# Variants of a minibinder against a PTS transporter IIB subunit

The starting design is an 89-residue helical minibinder that lays its third and fourth helices against the PTS mannose/fructose/sorbose transporter subunit IIB from Bacillota. All structures and binding outcomes here are computational estimates, and none has been measured.

Target sequence: MIKLLRIDDRLIHGQVAVYWVNATGADTIVIANDKHATNAMLKMSLTVGKPAGSKMEVLTVAKAVDYLNNAANAKRKILLICGSCEDAETLCAGAAEIKEVDLGGIRFAEGRTSISNQVFLVEDDLRHLDAIAGQGRTVYIQEAPSKPKIPLSEIHSIFEKNKK

Starting design: HLSEEKVLKKLRKAAAKAKKGGAKDNFKDALKIVGKHAEKDVAEEIFEVIDIILEDYEPENEEEEALFYIKLIKVIINLYEYLMKKKNQ

Computed backbone of the complex, before any changes:
């Protein structure tokens, strides 16, 4: 059972995994990211952030889709994490069970438009989010479980206001 | 440089001491063991990963800090084992 897909370009950091595991009741974290899945050193760096008592899988996006559709994993309570809006769209296309998509963080970079303190987007990001929402999934920004959700319509409004 | 077996013995000793107290000091000792005794390319890759972890995590109190450094020493051991296995293939 997929509890949440969270988009965060840092994947897991600080206490973020602990907060969201507690909020979702997840017993399993699946990190879908090709870079970290294919580099054993980077994969090991993620283990510091694993909440006690949870299982962590670090998989390529393609293998994460296979994992999510495997009947052997159907009873797992999954917190799904990926690093980009593009990968989130790929995951959503491959796994119909994904219902809620939390845009948790995409850091500042040249050419990105500020949406919140933790989220900076380009036009392509919005196209991916719109595609996800167009398939009936709920898309929002929520930095932490205690914070209010910023719905996709407001994300668009802020983007148009702040873009250059 | 020391043999793989001797480096691991020193790192595991630092890990065991960290669990008994002085976790930060024993983590610093683990970094010194790697910097002094491991091959340069192996040490550099380990330090790069440790720098990533240190940038992304900040313990909030002394208990979390001790546990954090104990985990870091375990990561150093795992990285060293992985890199040495890779070089010996």
């Amino acid at each position: 059972m997929i509890k949440l897909l969270r988009i965060d370009d840092r994947l897991i950091h600080g206490q973020v995994a602990v907060y969201w595991v507690n909020a979702t009741g997840a017993d399993t974290i699946v990190i879908a990211n090709d870079k970290h899945a294919t580099n054993a050193m980077l994969k090991m760096s993620l283990t510091v952030g694993k909440p006690a008592g949870s299982k962590m899988e670090v998989l390529t996006v393609a293998k994460a889709v296979d994992y999510l559709n495997n009947a052997a994993n159907a009873k797992r309570k999954i917190l799904l994490i990926c690093g980009s809006c593009e990968d989130a769209e790929t995951l959503c296309a491959g796994a119909a069970e994904i219902k809620e998509v939390d845009l948790g963080g995409i850091r500042f970079a040249e050419g990105r438009t500020s949406i919140s303190n933790q989220v900076f987007l380009v036009e392509d990001d919005l196209r991916h989010l719109d595609a996800i929402a167009g398939q009936g999934r709920t898309v929002y920004i929520q930095e932490a479980p205690s914070k209010p959700k910023i719905p996709l319509s407001e994300i668009h409004s802020i983007f148009e206001k702040n873009k250059k | 440089h020391l043999s793989e077996e001797k480096v691991l013995k020193k790192l595991r000793k630092a890990a065991a001491k960290a669990k008994k107290g002085g976790a930060k000091d024993n983590f610093k000792d683990a970094l010194k063991i790697v910097g002094k005794h491991a091959e340069k390319d192996v040490a550099e890759e380990i330090f790069e990963v440790i720098d990533i972890i240190l940038e992304d995590y900040e313990p909030e109190n002394e208990e979390e800090e001790a546990l954090f450094y104990i985990k870091l020493i375990k990561v150093i051991i795992n990285l060293y084992e992985y890199l040495m296995k890779k070089k010996n293939q």

Binder residues V49, I53, F68, L79, Y82 and L83 cover a largely nonpolar helical patch formed by the target's A40, M41, M44, S45 and V48. Nearby, binder D56 forms a salt bridge with target R10, and binder Y57 rests against target H13, G14, V48 and G49.

Each design mutates the parent sequence, meaning the best binder so far. Mutations are always in the binder, and the residues they contact are the target's.

## V75L

V75, on helix 4, only grazes target T47 and V48. For V75L, the model expects binding to rise sharply. Leucine packs against M44, S45 and V48, so its extra length probably fills a gap that valine leaves open. This design becomes the parent sequence.

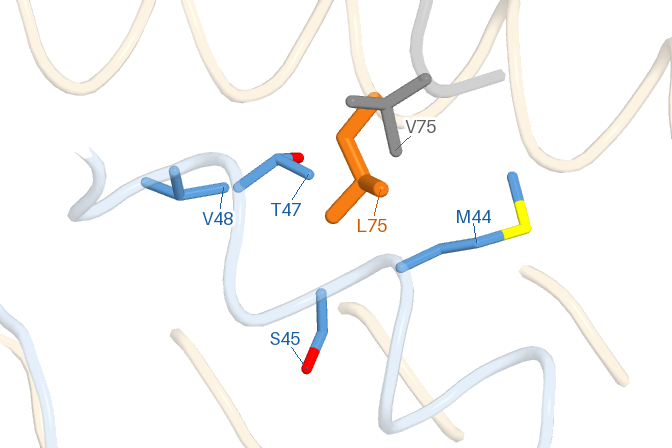
V75L beside target M44, S45, T47 and V48, with the old side chain gray, the new one orange and target residues blue. Only one of the repeated predictions is pictured each time, with dashes for its possible hydrogen bonds; a bond that most other predictions lack is treated as absent in the text.

## E45I and L75W

Binder E45, on helix 3, brushes target M41, while L75 sits against M44, S45 and V48. The predicted effect on affinity is strongly detrimental, and the pair is dropped. I45 meets M41, and W75 keeps V48 and hydrogen-bonds to T47, but binder L79 loses M41 and M44. Tryptophan may wedge the helices apart, although neither mutation is tested alone.

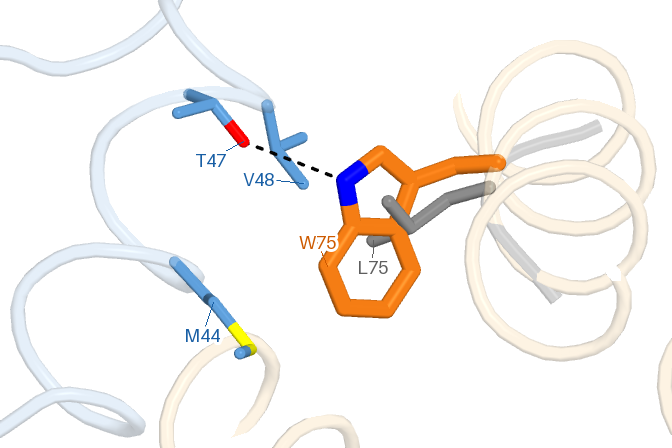
L75W with target M44, T47 and V48, the old binder laid onto the new pose.

## L79K

L79, on helix 4, lies against target M41 and M44. With L79K installed, the binder is predicted to be far inferior, so leucine stays. The variant cannot be placed reliably, leaving its contacts unknown. Burying a charge against methionines is a plausible cost.

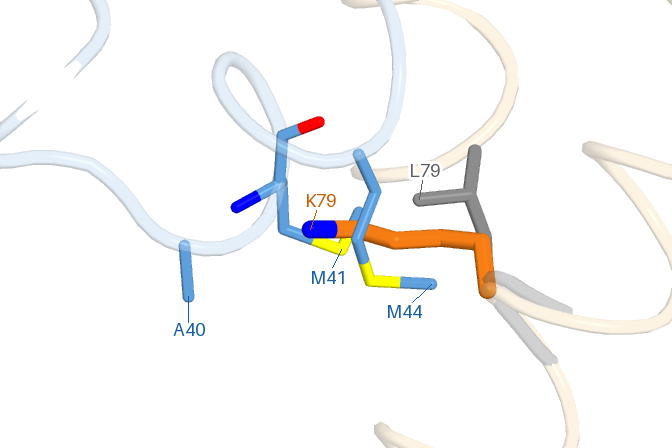
L79K with target A40, M41 and M44, the variant laid onto the earlier design's pose.

## I53G

I53, on helix 3, touches target S45. The I53G variant is predicted to perform worse than the parent sequence and is set aside. Glycine makes no lasting contact with the target, and its flexibility may also loosen the helix.

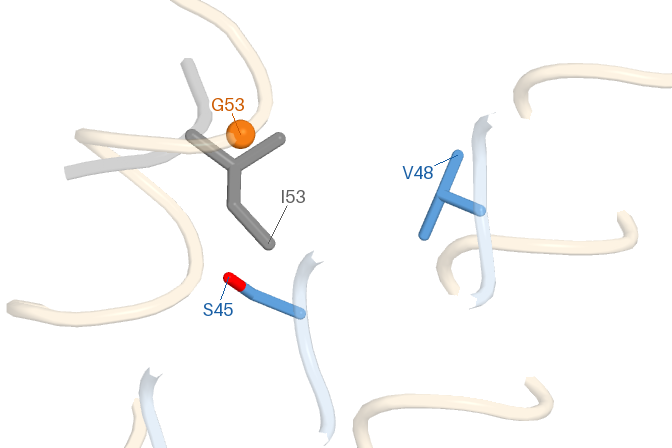
I53G with target S45 and V48.

## V49I

V49, on helix 3, contacts target M41. For V49I, the model expects binding to rise. Isoleucine holds M41 and also reaches L42, suggesting that its added carbon covers more of the nonpolar patch. V49I joins the parent sequence.

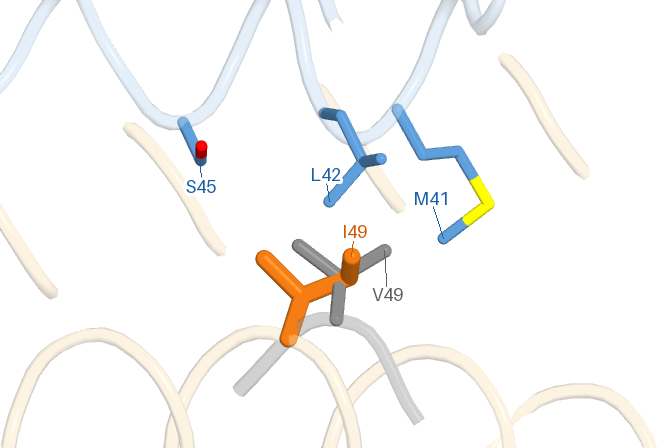
V49I with target M41, L42 and S45.

## D56N and K71R

Binder D56 now leans on target R10 and forms a salt bridge with R107. K71, on helix 4, touches target V48 and hydrogen-bonds to the backbone of V48 and K50. Essentially no effect on affinity is expected, and neither mutation is kept. N56 stays against R10 and hydrogen-bonds to R107, while R71 reproduces the lysine's contacts. Each seems able to fill the old residue's role.

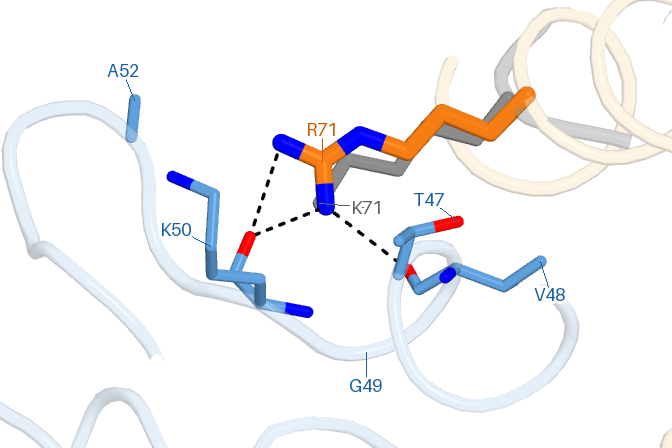
K71R with target T47, V48, G49, K50 and A52.

## L83Y

L83, late in helix 4, rests on target M41. With tyrosine installed, the design is predicted to be a much poorer binder, and leucine remains. No dependable pose emerges, so it is only a guess that the ring is too bulky here.

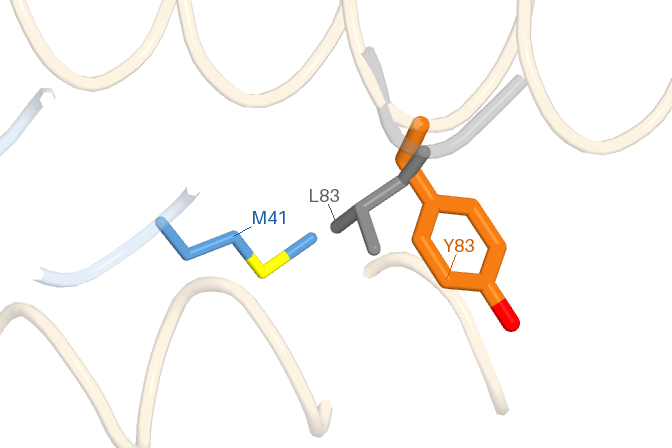
L83Y with target M41.

## E45W and L75F

Binder E45 lies against target M41, and L75 spans M44, S45 and V48. In the prediction, this variant performs far worse than the parent sequence, and it is discarded. W45 still meets M41, but F75 retains only V48, and binder F68 loses that same residue. An aromatic ring at 75 again seems a poor fit, though the mutation at 45 may share the blame.

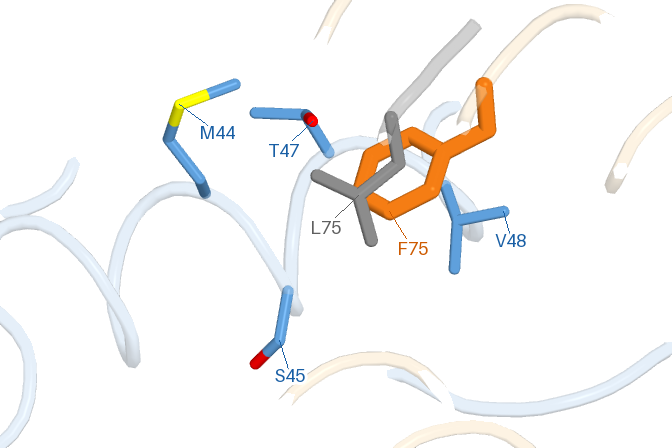
L75F with target M44, S45, T47 and V48.

## L79Y

L79 nestles against target M41 and M44. For L79Y, the model expects binding to fall steeply, so the parent sequence stands. Tyrosine touches both methionines, yet binder I49 loses L42, D56 stops packing against R10, and K71 loses its bond to K50. Accommodating the larger side chain apparently shifts the rest of the interface.

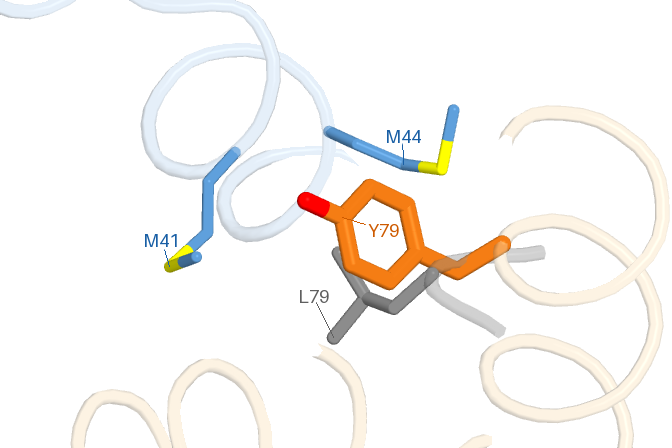
L79Y with target M41 and M44.

## I53L

In the current parent sequence, I53 contacts target S45 and V48. No appreciable effect on affinity is expected from I53L, and it is not adopted. Leucine keeps only V48, which suggests that this position tolerates different aliphatic shapes.

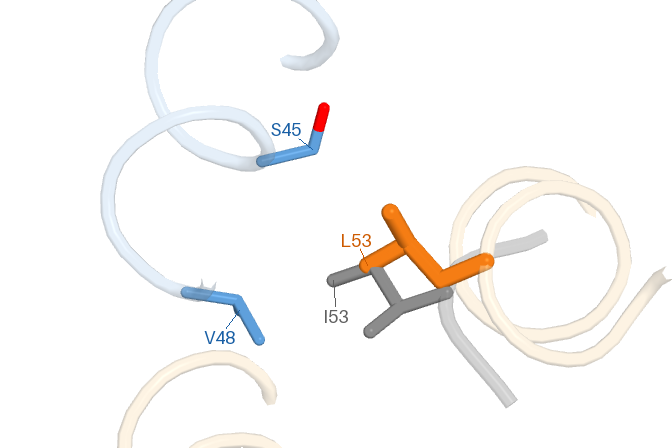
I53L with target S45 and V48.

## Y82E

Y82, on helix 4, covers target A40, M41 and M44. With Y82E installed, the binder is expected to be far weaker, so tyrosine stays. Glutamate reaches the same residues, but elsewhere binder I49 loses L42, I53 loses S45, and D56 loses its salt bridge to R107. A carboxylate is costly to strip of water and probably suits this nonpolar surface much less than a ring does.

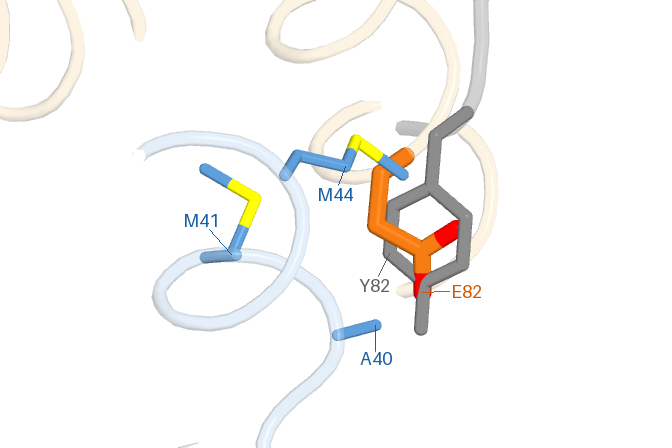
Y82E with target A40, M41 and M44.

## K71L

K71 lies along target V48 and donates hydrogen bonds to the backbone of V48 and K50. The K71L variant is modelled as binding less well than the parent sequence and is left behind. Leucine touches G49 instead, and its side chain cannot form hydrogen bonds, which likely explains the decline.

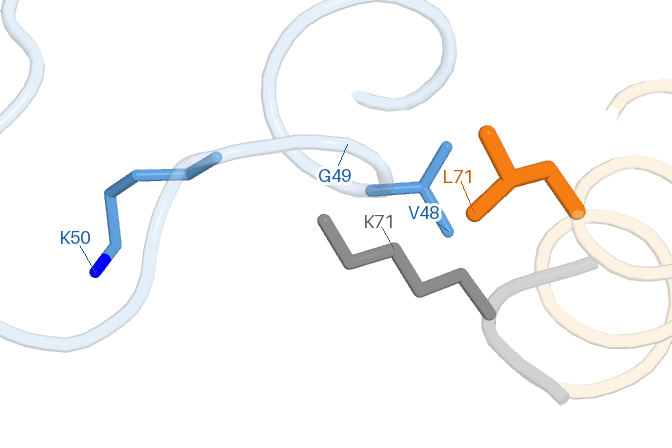
K71L with target V48, G49 and K50.

## I53V and Y57S

I53 sits against target S45 and V48, while Y57, in a binder loop, no longer has a stable partner on the target. For this pair, the model expects binding to rise. V53 preserves the isoleucine's contacts, and S57 just brushes H13. These contacts do not explain the gain, and neither mutation can be credited alone. Both enter the parent sequence.

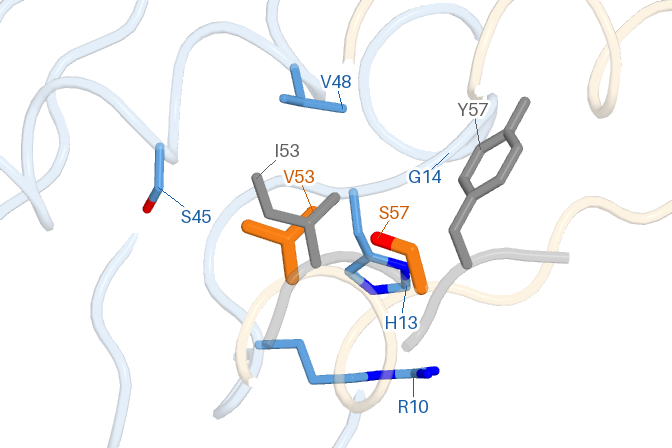
I53V and Y57S with target R10, H13, G14, S45 and V48.

## A66E

A66, on helix 4, makes no consistent contact with the target. The predicted effect on affinity is negligible, and alanine is retained. Glutamate finds no partner either, presumably because this position lies away from the interface.

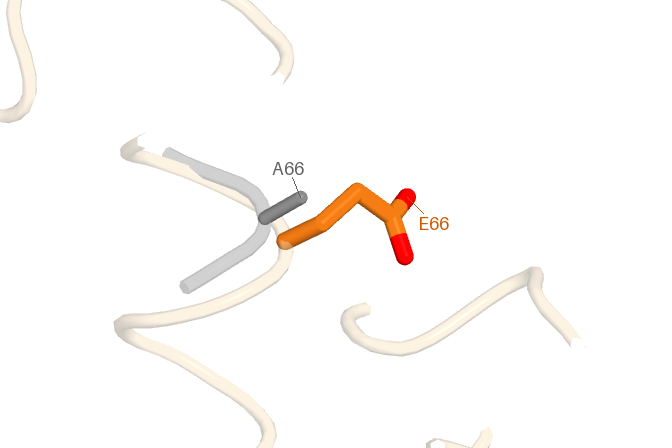
A66E, with no target residue close enough to be drawn.

## L79F

L79 still contacts target M41 and M44. With L79F installed, the design is predicted to be an inferior binder and is not carried forward. Phenylalanine keeps both methionines and adds S45, but binder K71 loses its bond to the K50 backbone. As with tyrosine, a ring here may nudge helix 4 out of place.

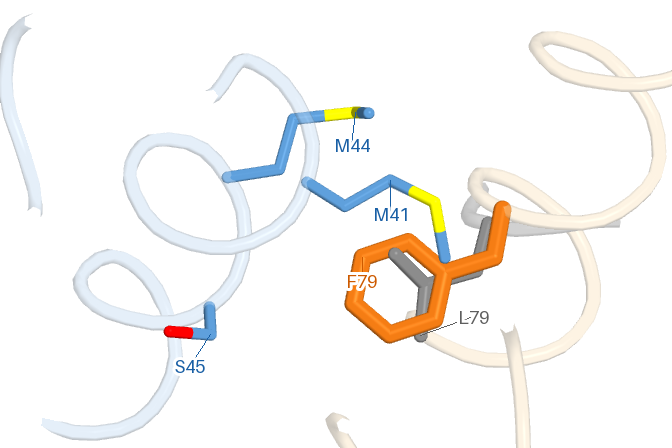
L79F with target M41, M44 and S45.

## K71R and L79M

K71 bonds to the backbone of target V48 and K50, and L79 presses on M41 and M44. This variant is predicted to perform on par with the parent sequence, which stays unchanged. R71 maintains the lysine's contacts, while M79 keeps only M41. A flexible, nonpolar methionine seems acceptable at 79, at least alongside K71R.

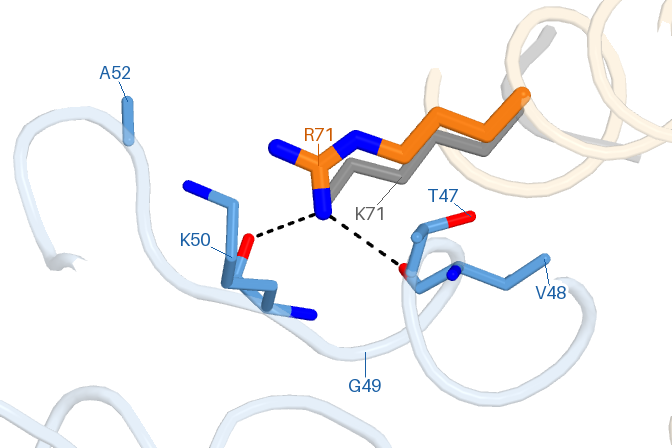
K71R with target T47, V48, G49, K50 and A52.

## The design with V49I, I53V, Y57S and V75L

The best design in the series carries these four mutations. Its predicted binding is far better than that of the starting design, and its interface is modelled with confidence.

Final design: HLSEEKVLKKLRKAAAKAKKGGAKDNFKDALKIVGKHAEKDVAEEIFEIIDIVLEDSEPENEEEEALFYIKLIKLIINLYEYLMKKKNQ

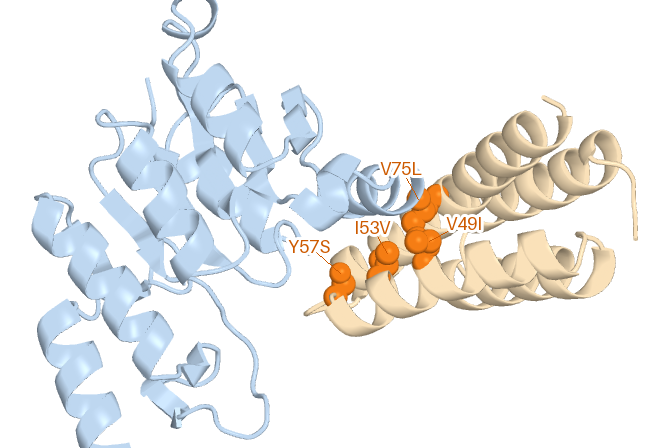
The whole final complex, with the target pale blue, the binder pale orange and the side chains that differ from the start as orange spheres.

## What this target wants

The predictions favor closely fitted nonpolar side chains over the target's helical patch from A40 to V48. On binder helix 4, that means leucine at 75, 79 and 83 and tyrosine at 82, with methionine apparently tolerated at 79. On helix 3, they favor isoleucine at 49 and an aliphatic residue at 53, where valine paired with serine at 57 ranks best.

Polar contacts border this patch. Binder position 71 appears to need a long hydrogen-bond donor, lysine or arginine, to reach the target backbone at V48 and K50. Aspartate at 56, or seemingly asparagine, suits target R10 and R107. Binder E64 and F68 also touch target Q15 and V48 respectively, but neither is varied.

The predictions argue against lysine at 79, glutamate at 82, glycine at 53 and leucine at 71. They also disfavor aromatic rings at 79, tyrosine at 83 and probably rings at 75. Added bulk seems to help only where it fills space without displacing neighboring contacts.